# Fitting an antibody Fv to the proline-rich loops of a kinesin light chain

This site on the Rotaria kinesin light chain poses a problem of mixed chemistry. Two neighbouring loops and their flanking helices present prolines and leucines beside histidines, small polar side chains and exposed backbone. A binder has to cover the nonpolar surfaces without stranding polar groups away from water.

The target, possibly a single domain of the protein: MGDYSKSLEFYEKSIKIKETSLPPNHPNLAISYGNIGQVYDNMGNYSKALSFLEKALAIQQKTLLPSHPHIKETMRRINNVKKV

The starting Fv: VH: DVQLQESGPSLVKPSQTLSLTCSVTGDSIETGTGSWIRKFPGNRLEYMGYVDALDYTHYNPSLKSRISITRDTSKNQYYLDLNSVTTEDTATYYCANLKDGYWGQGTLVTVSA VL: DIVLTQSPATLSVTPGNSVSLSCRASQSVSKYLHWYQQKSHESPRLLIKAASTRASGIPSRFSGSGSGTDFTLSINSVETEDFGMYFCQQDKSDPITFGGGTKLEIK

Co-folded model of the target and the binder:
Amino acid sequence: MGDYSKSLEFYEKSIKIKETSLPPNHPNLAISYGNIGQVYDNMGNYSKALSFLEKALAIQQKTLLPSHPHIKETMRRINNVKKV
Amino acid sequence: DVQLQESGPSLVKPSQTLSLTCSVTGDSIETGTGSWIRKFPGNRLEYMGYVDALDYTHYNPSLKSRISITRDTSKNQYYLDLNSVTTEDTATYYCANLKDGYWGQGTLVTVSA
Amino acid sequence: DIVLTQSPATLSVTPGNSVSLSCRASQSVSKYLHWYQQKSHESPRLLIKAASTRASGIPSRFSGSGSGTDFTLSINSVETEDFGMYFCQQDKSDPITFGGGTKLEIK
């Protein structure tokens, strides 16, 4: 069984720091949402995984061009969660 | 109101580097994507490349060995460097935020001996 | 590179009539096709985003349709301020590419 609670604690702390130091919708914040979404996916919490991954995608679609590698990766992660 | 303004030389000699600055007012570039586009005589538009808020860059492959796009968020500016220019690089150069549809007024650069 | 072919190259129209401008992509761009207007001595102005969504402040006489490879910009009841160049642009694939343009001129 993975030690996902330590990873969640790390990413939640990182998100709080980024939310206070970055402008709204900065794509660096979307990286953090994508990572915490991946942790929830690994834990089998697919509802929370999708919630965070879609939050990441929303920021990325607002600020990045459609061909950007990070958008493609976030979409891949969303599709993987939905396969389950 | 967001405004983009290109600045730099209007005349560059062959083999030199063309360097342009895009100054942005009315909004921060910290979360934006800055693109460079040029319009040749005869109205053909060519996308050159971009730099985004992560400092990720993409360059048109036709220019990849010659082009560099950077930004400075403290000055709220984007930069274009195009190395080893020829007369075929004569064009009007635009900076743009293509995501939001904002374009600078453009600056004509002539490459001539 | 995805080639965007615009037709016709020039379109003459009397104000009050309606027109359609065509943009054809060499391979599918899904809905990632955008339309710009450029008048003499002005910067390009975004008209339609993502094939069919009017940009902020664009009059309702402008509309876009299509997906995949065939796209149309329609101008219902052309006004004198509408004359100028019209370009399509795709951002489905890098590099971003533009069409060759259609010049809309008074008949």
């Amino acid at each position: 069984m993975g030690d996902y609670s330590k990873s969640l604690e790390f990413y939640e702390k990182s998100i709080k720091i980024k939310e206070t130091s970055l402008p709204p919708n900065h794509p660096n914040l979307a990286i953090s949402y994508g990572n915490i979404g991946q942790v929830y996916d690994n834990m089998g919490n697919y509802s929370k995984a999708l919630s965070f991954l879609e939050k990441a995608l929303a920021i990325q679609q607002k600020t990045l061009l459609p061909s950007h590698p990070h958008i493609k990766e976030t979409m891949r992660r969303i599709n993987n969660v939905k396969k389950v | 109101d967001v405004q983009l303004q290109e600045s730099g030389p209007s005349l560059v000699k062959p083999s030199q580097t063309l360097s342009l600055t895009c100054s942005v007012t009315g909004d921060s570039i910290e979360t934006g994507t800055g693109s460079w586009i040029r319009k040749f005589p005869g109205n053909r538009l060519e996308y050159m490349g971009y730099v985004d808020a992560l400092d990720y860059t993409h360059y048109n492959p036709s220019l990849k060995s010659r082009i560099s796009i950077t930004r400075d968020t403290s000055k709220n500016q984007y930069y274009l460097d195009l190395n080893s220019v020829t007369t075929e690089d004569t064009a009007t150069y635009y900076c743009a935020n293509l995501k939001d549809g904002y374009w600078g007024q453009g600056t004509l650069v002539t490459v001539s001996a | 590179d995805i080639v965007l072919t615009q037709s016709p190259a020039t379109l003459s129209v009397t104000p009050g009539n309606s027109v359609s401008l065509s943009c054809r992509a060499s391979q599918s761009v899904s809905k990632y096709l955008h339309w710009y207007q450029q008048k003499s001595h002005e910067s390009p102005r975004l008209l339609i985003k993502a094939a069919s969504t009017r940009a902020s402040g664009i009059p309702s006489r402008f509309s876009g349709s299509g997906s995949g490879t065939d796209f149309t910009l329609s101008i219902n009841s052309v006004e004198t301020e509408d004359f100028g160049m019209y370009f399509c642009q795709q951002d489905k694939s890098d590099p971003i590419t533009f069409g060759g343009g259609t010049k809309l001129e008074i008949k």

All structures here are computed models, and every binding outcome is a prediction drawn from them. Numbering is sequential along each chain and follows no antibody scheme. Heavy-chain and light-chain always refer to the antibody, and the parent is the best design so far.

## CDR-H1, CDR-H2 and the light-chain edge

Step 1 combines heavy-chain D52S and light-chain D91E. Think of the pair as a large downgrade to predicted binding. In the parent, D52 in CDR-H2 rests against target L64 and hydrogen-bonds to target H68, while D91 in CDR-L3 meets target P66. The variant cannot be placed reliably, so its contacts are unknown. Serine may fall short of the histidine, and the longer glutamate may crowd the proline.

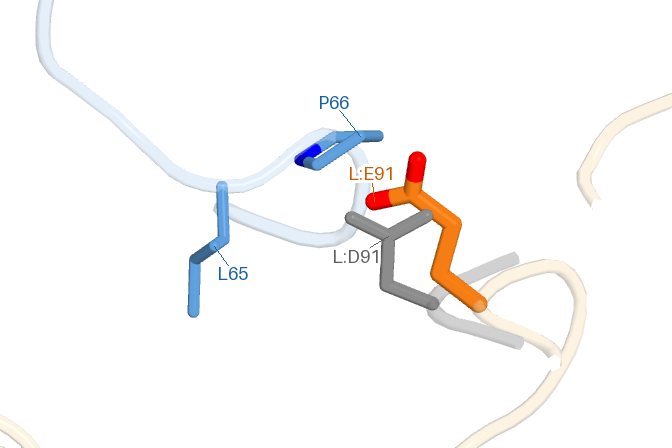
Light-chain D91E overlaid on the parent's pose near target L65 and P66, with the old side chain gray, the new one orange and target residues blue. In every panel, a dashed line is a polar contact in that particular model; only those that persist from model to model count as bonds in the text.

Step 2 makes heavy-chain T33S and light-chain D94Q. Predicted binding verdict: worsened. T33 in CDR-H1 hydrogen-bonds to the backbone of target T63 and touches target L65, and D94 in CDR-L3 bonds to target S67. No dependable pose emerges. Serine keeps the hydroxyl but lacks the methyl, so poorer packing is one possible cause, though the glutamine may also contribute.

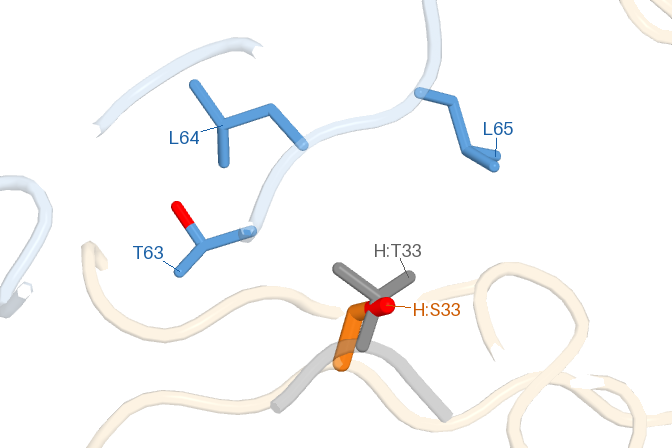
Heavy-chain T33S beside target T63, L64 and L65.

In step 3, the heavy-chain Y50L and D52E variant is set against the parent, and its modelled binding is far inferior. These CDR-H2 positions originally cover target L65, L64 and H68, and their new placement is uncertain. Glutamate preserves the charge, so reach may matter at position 52. Equally, leucine may not replace the tyrosine's broad face against target L65.

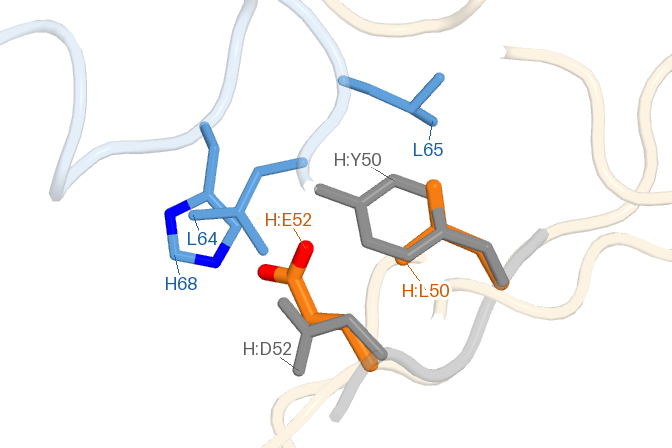
Heavy-chain D52E and Y50L overlaid on the parent's pose near target L64, L65 and H68.

In step 4, the variant with heavy-chain A53G and light-chain Y32H and K92S gains predicted affinity and becomes the parent. In CDR-H2, glycine only grazes target H26 and P27, where alanine sat against P27. Meanwhile, heavy-chain E30 picks up target H26 and heavy-chain T31 picks up P27, suggesting that removing the methyl lets CDR-H1 settle closer. H32 in CDR-L1 keeps a ring against target P66. S92 in CDR-L3 skims target P66, S67 and K72, whereas lysine only brushed S67. Removing a positive charge near K72 could help, but no mutation can be credited alone.

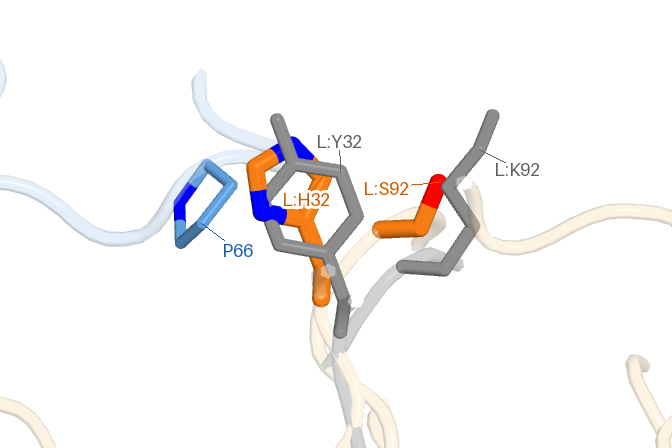
Light-chain Y32H and K92S around target P66.

## CDR-H2 and its surrounding loops

Step 5 introduces heavy-chain T31P and Y56F. Per the model, they probably impair recognition severely. In the parent, T31 in CDR-H1 lies along target P23, N25, H26 and P27, and Y56 in CDR-H2 covers target H68 and P69. The variant has no convincing docked arrangement. Proline may distort CDR-H1, while phenylalanine keeps the ring but gives up a possibly useful hydroxyl.

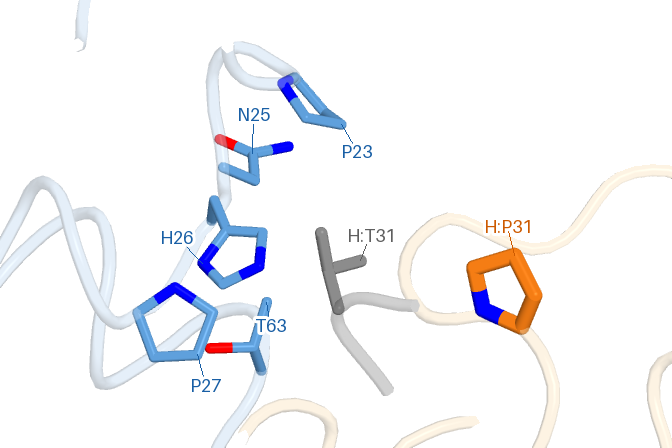
Heavy-chain T31P overlaid on the parent's pose near target P23, N25, H26 and P27.

Step 6 brings heavy-chain L98K together with light-chain S92R and S93N. Think of these as a major downgrade to expected binding. The parent's residues make only glancing contact: L98 in CDR-H3 with target L65, and the CDR-L3 serines around target S67. The new contacts are unresolved, but positive charge could be costly beside either nonpolar target L65 or positive target K72.

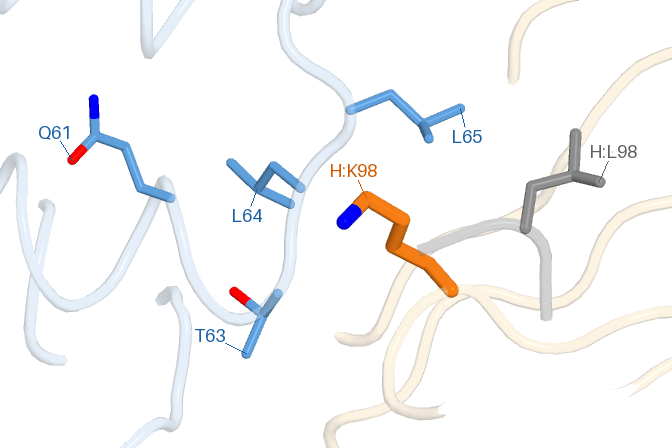
Heavy-chain L98K overlaid on the parent's pose near target Q61, T63, L64 and L65.

Step 7 pairs heavy-chain Y56N with light-chain S92P. Computed binding verdict: sharply worsened, with no trustworthy pose. Asparagine probably cannot reproduce the aromatic surface lying on target H68 and P69, and proline may bend CDR-L3 unfavourably where serine skirts target P66.

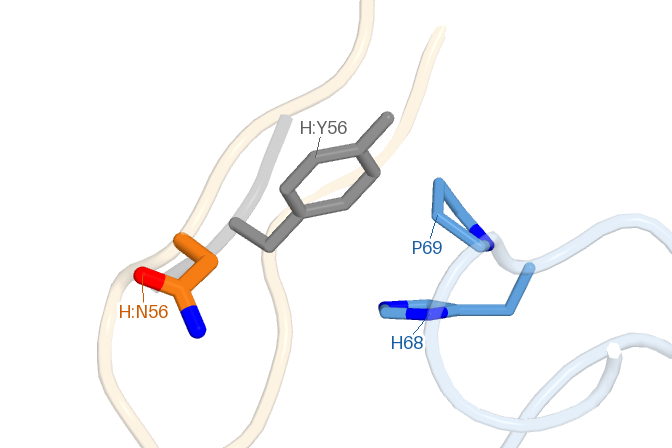
Heavy-chain Y56N overlaid on the parent's pose beside target H68 and P69.

Step 8 sets heavy-chain G53N and L98I against the parent, and predicted binding proves far inferior. Both original residues touch the target only lightly, and the variant's position is undetermined, so contacts explain little. Asparagine may overfill the space near target P27, consistent with glycine's presence in the step 4 gain. Isoleucine's branching could also disturb CDR-H3.

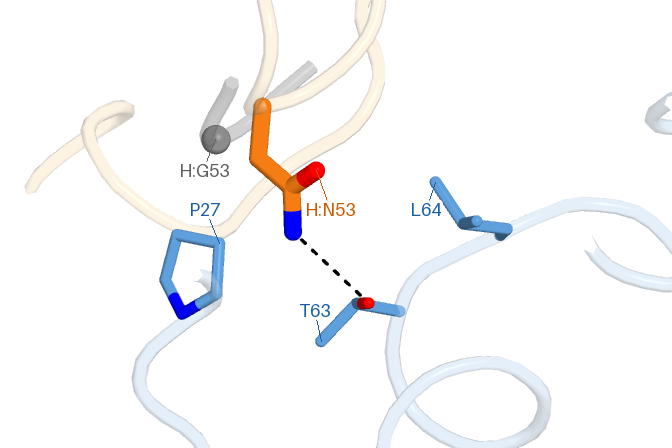
Heavy-chain G53N among target P27, T63 and L64.

## The heavy-chain face across both target loops

In step 9, the heavy-chain E30I and T33V variant gains modelled affinity, and both CDR-H1 mutations carry forward. I30 retains target P23 but releases H26. V33 stays against target L65 and gives up the hydrogen bond to the T63 backbone. Elsewhere, heavy-chain K99 gains target L65, while heavy-chain T31 and L54 lose packing with target P23 and I31, respectively. Nonpolar side chains plausibly suit the proline and leucine well enough to offset these losses, and valine preserves the branched shape that serine lacked.

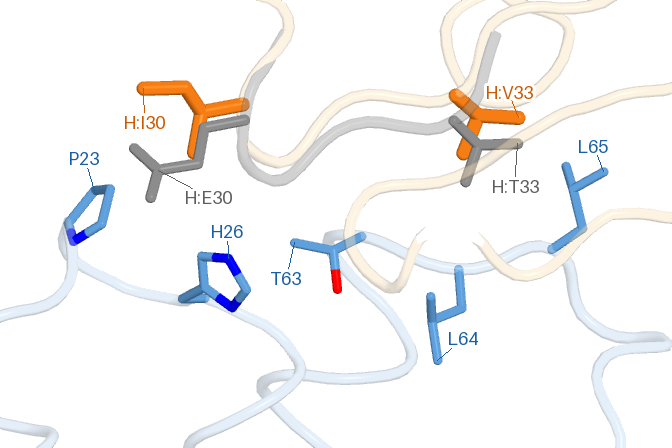
Heavy-chain T33V and E30I with target P23, H26, T63, L64 and L65.

Step 10 makes heavy-chain Y56S and L98G, which the model suggests greatly impair recognition. No reliable complex is obtained. Serine removes the ring that covers target H68 and P69. L98 scarcely reaches target L65, so any harm from glycine may come from loosening CDR-H3.

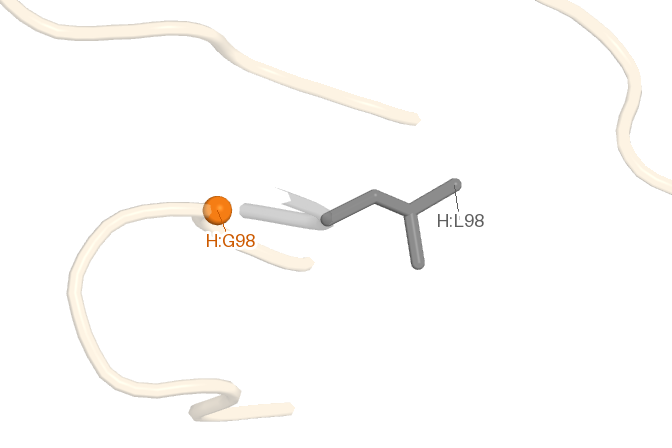
Heavy-chain L98G overlaid on the parent's pose, with no target residue near enough to draw.

Step 11 combines heavy-chain D52F, L54K and K99L. Think of the trio as a steep downgrade to predicted binding. Phenylalanine cannot make the aspartate's bond to target H68, and lysine brings charge to the leucine's seat on target P27 and N28. In CDR-H3, leucine lacks the amine with which K99 can bond to the backbone of target Q61. Without a credible pose, any of these could be responsible.

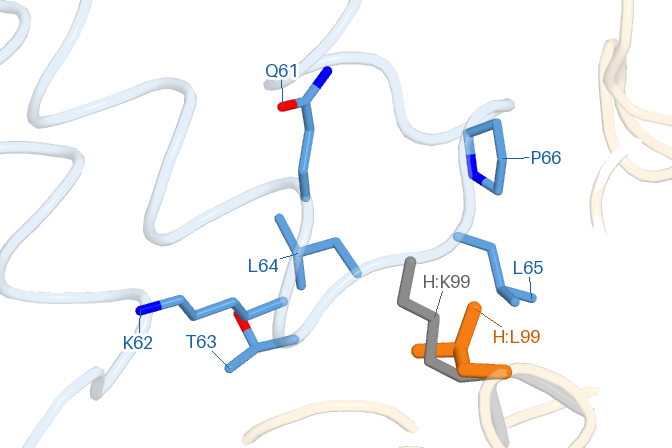
Heavy-chain K99L overlaid on the parent's pose along target Q61 through P66.

Step 12 tries heavy-chain I30W, T31I and L54I. Modelled binding verdict: worsened. W30 adds target L22 and H26 to the existing P23 contact, I31 keeps target H26 and P27, and I54 keeps target P27 and N28. Heavy-chain K99 also gains target L64. The contacts do not explain the decline, a reminder that touching more of the target need not improve the fit.

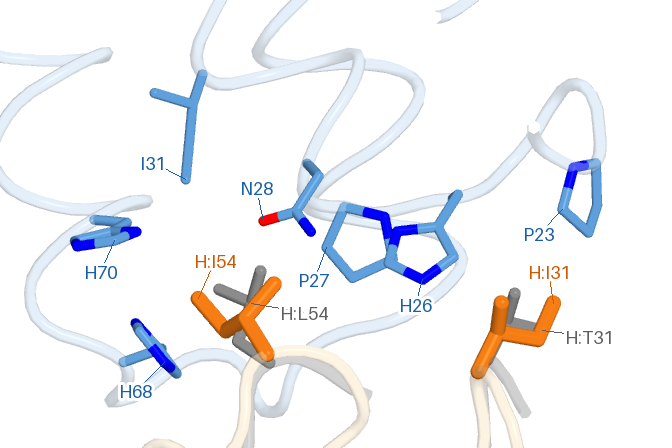
Heavy-chain L54I and T31I near target H26, P27, N28 and H70.

## CDR-L3 and the heavy-chain contacts

Step 13 compares heavy-chain T57I plus light-chain S93P with the parent and finds computed binding superior, so both are kept. Position 57 in CDR-H2 has no steady target contact before or after, and position 93 in CDR-L3 still just brushes target S67. The changes appear elsewhere: heavy-chain L54 and K99 gain packing against target L64, and light-chain S92 against target P66, while light-chain D91 and D94 lose hydrogen bonds to S67. The benefit is probably indirect, perhaps through altered loop shape or stiffness.

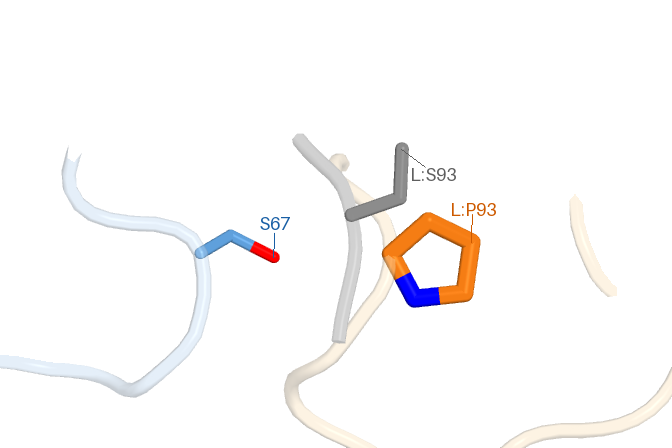
Light-chain S93P beside target S67.

In step 14, the variant with heavy-chain I30S and L54K and light-chain D91I loses much of its predicted affinity. In the parent, I30 meets target P23, D91 meets target P66, and L54 bridges target P27, N28, L64 and H70. The new contacts cannot be assigned. L54K again accompanies a large loss, suggesting that charge suits this bridge poorly, although it is not tested alone.

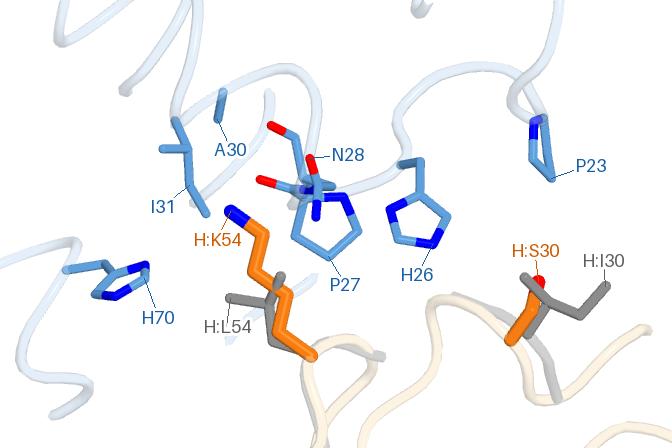
Heavy-chain L54K and I30S overlaid on the parent's pose near target P23, P27, N28 and H70.

Step 15 introduces heavy-chain Y56M and K99G. Per the model, they probably impair recognition badly, and the pose is left uncertain. The parent's K99 bonds to the backbone of target Q61 and L64 and lies along K62, L64 and L65. Glycine removes both its amine and its hydrocarbon stem, while flexible methionine may cover target H68 and P69 less well than a ring.

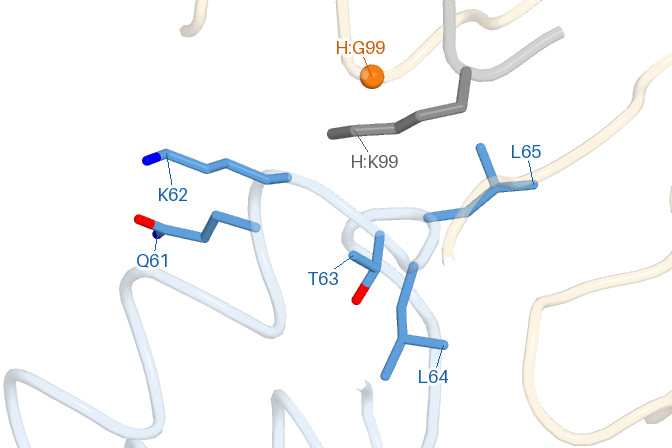
Heavy-chain K99G beside target Q61 through L65.

## The whole interface

The best design is the step 13 variant, predicted to bind far better than the start. It carries heavy-chain E30I, T33V, A53G and T57I with light-chain Y32H, K92S and S93P.

Its sequence: VH: DVQLQESGPSLVKPSQTLSLTCSVTGDSIITGVGSWIRKFPGNRLEYMGYVDGLDYIHYNPSLKSRISITRDTSKNQYYLDLNSVTTEDTATYYCANLKDGYWGQGTLVTVSA VL: DIVLTQSPATLSVTPGNSVSLSCRASQSVSKHLHWYQQKSHESPRLLIKAASTRASGIPSRFSGSGSGTDFTLSINSVETEDFGMYFCQQDSPDPITFGGGTKLEIK

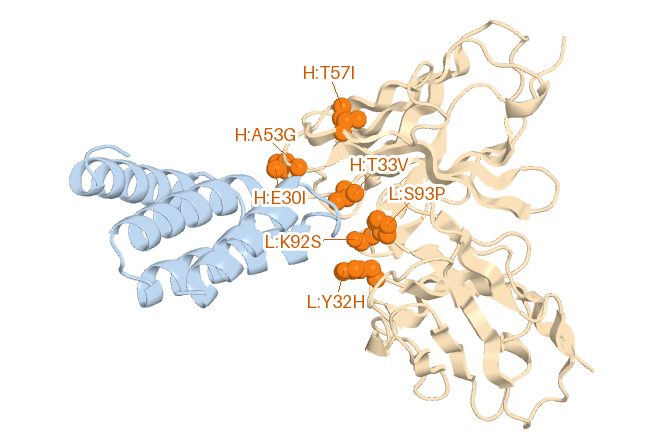
The final complex, with the target pale blue, the binder pale orange and side chains that differ from the start as orange spheres.

Because mutations always come in groups, preferences at single positions are inferences. On the heavy chain, the predictions favour moderate nonpolar side chains: I30 on target P23, V33 on target L65, and L54 between the target loops, next to a small residue at 53. They favour keeping aromatic Y50 against target L65 and Y56 against target H68 and P69. The polar anchors are the short acid D52, bonded to target H68, and the long, basic K99, bonded to target backbone. On the light chain, they favour H32, D91 and S92 around target P66, with S92 also bonding to target S67 and proline at 93.

The predictions disfavour combinations that replace heavy-chain D52, Y56 or K99, or that add positive charge at heavy-chain 54 or 98 or light-chain 92. They also argue for caution with proline at heavy-chain 31 or light-chain 92, and with adding bulk merely to touch more of the target.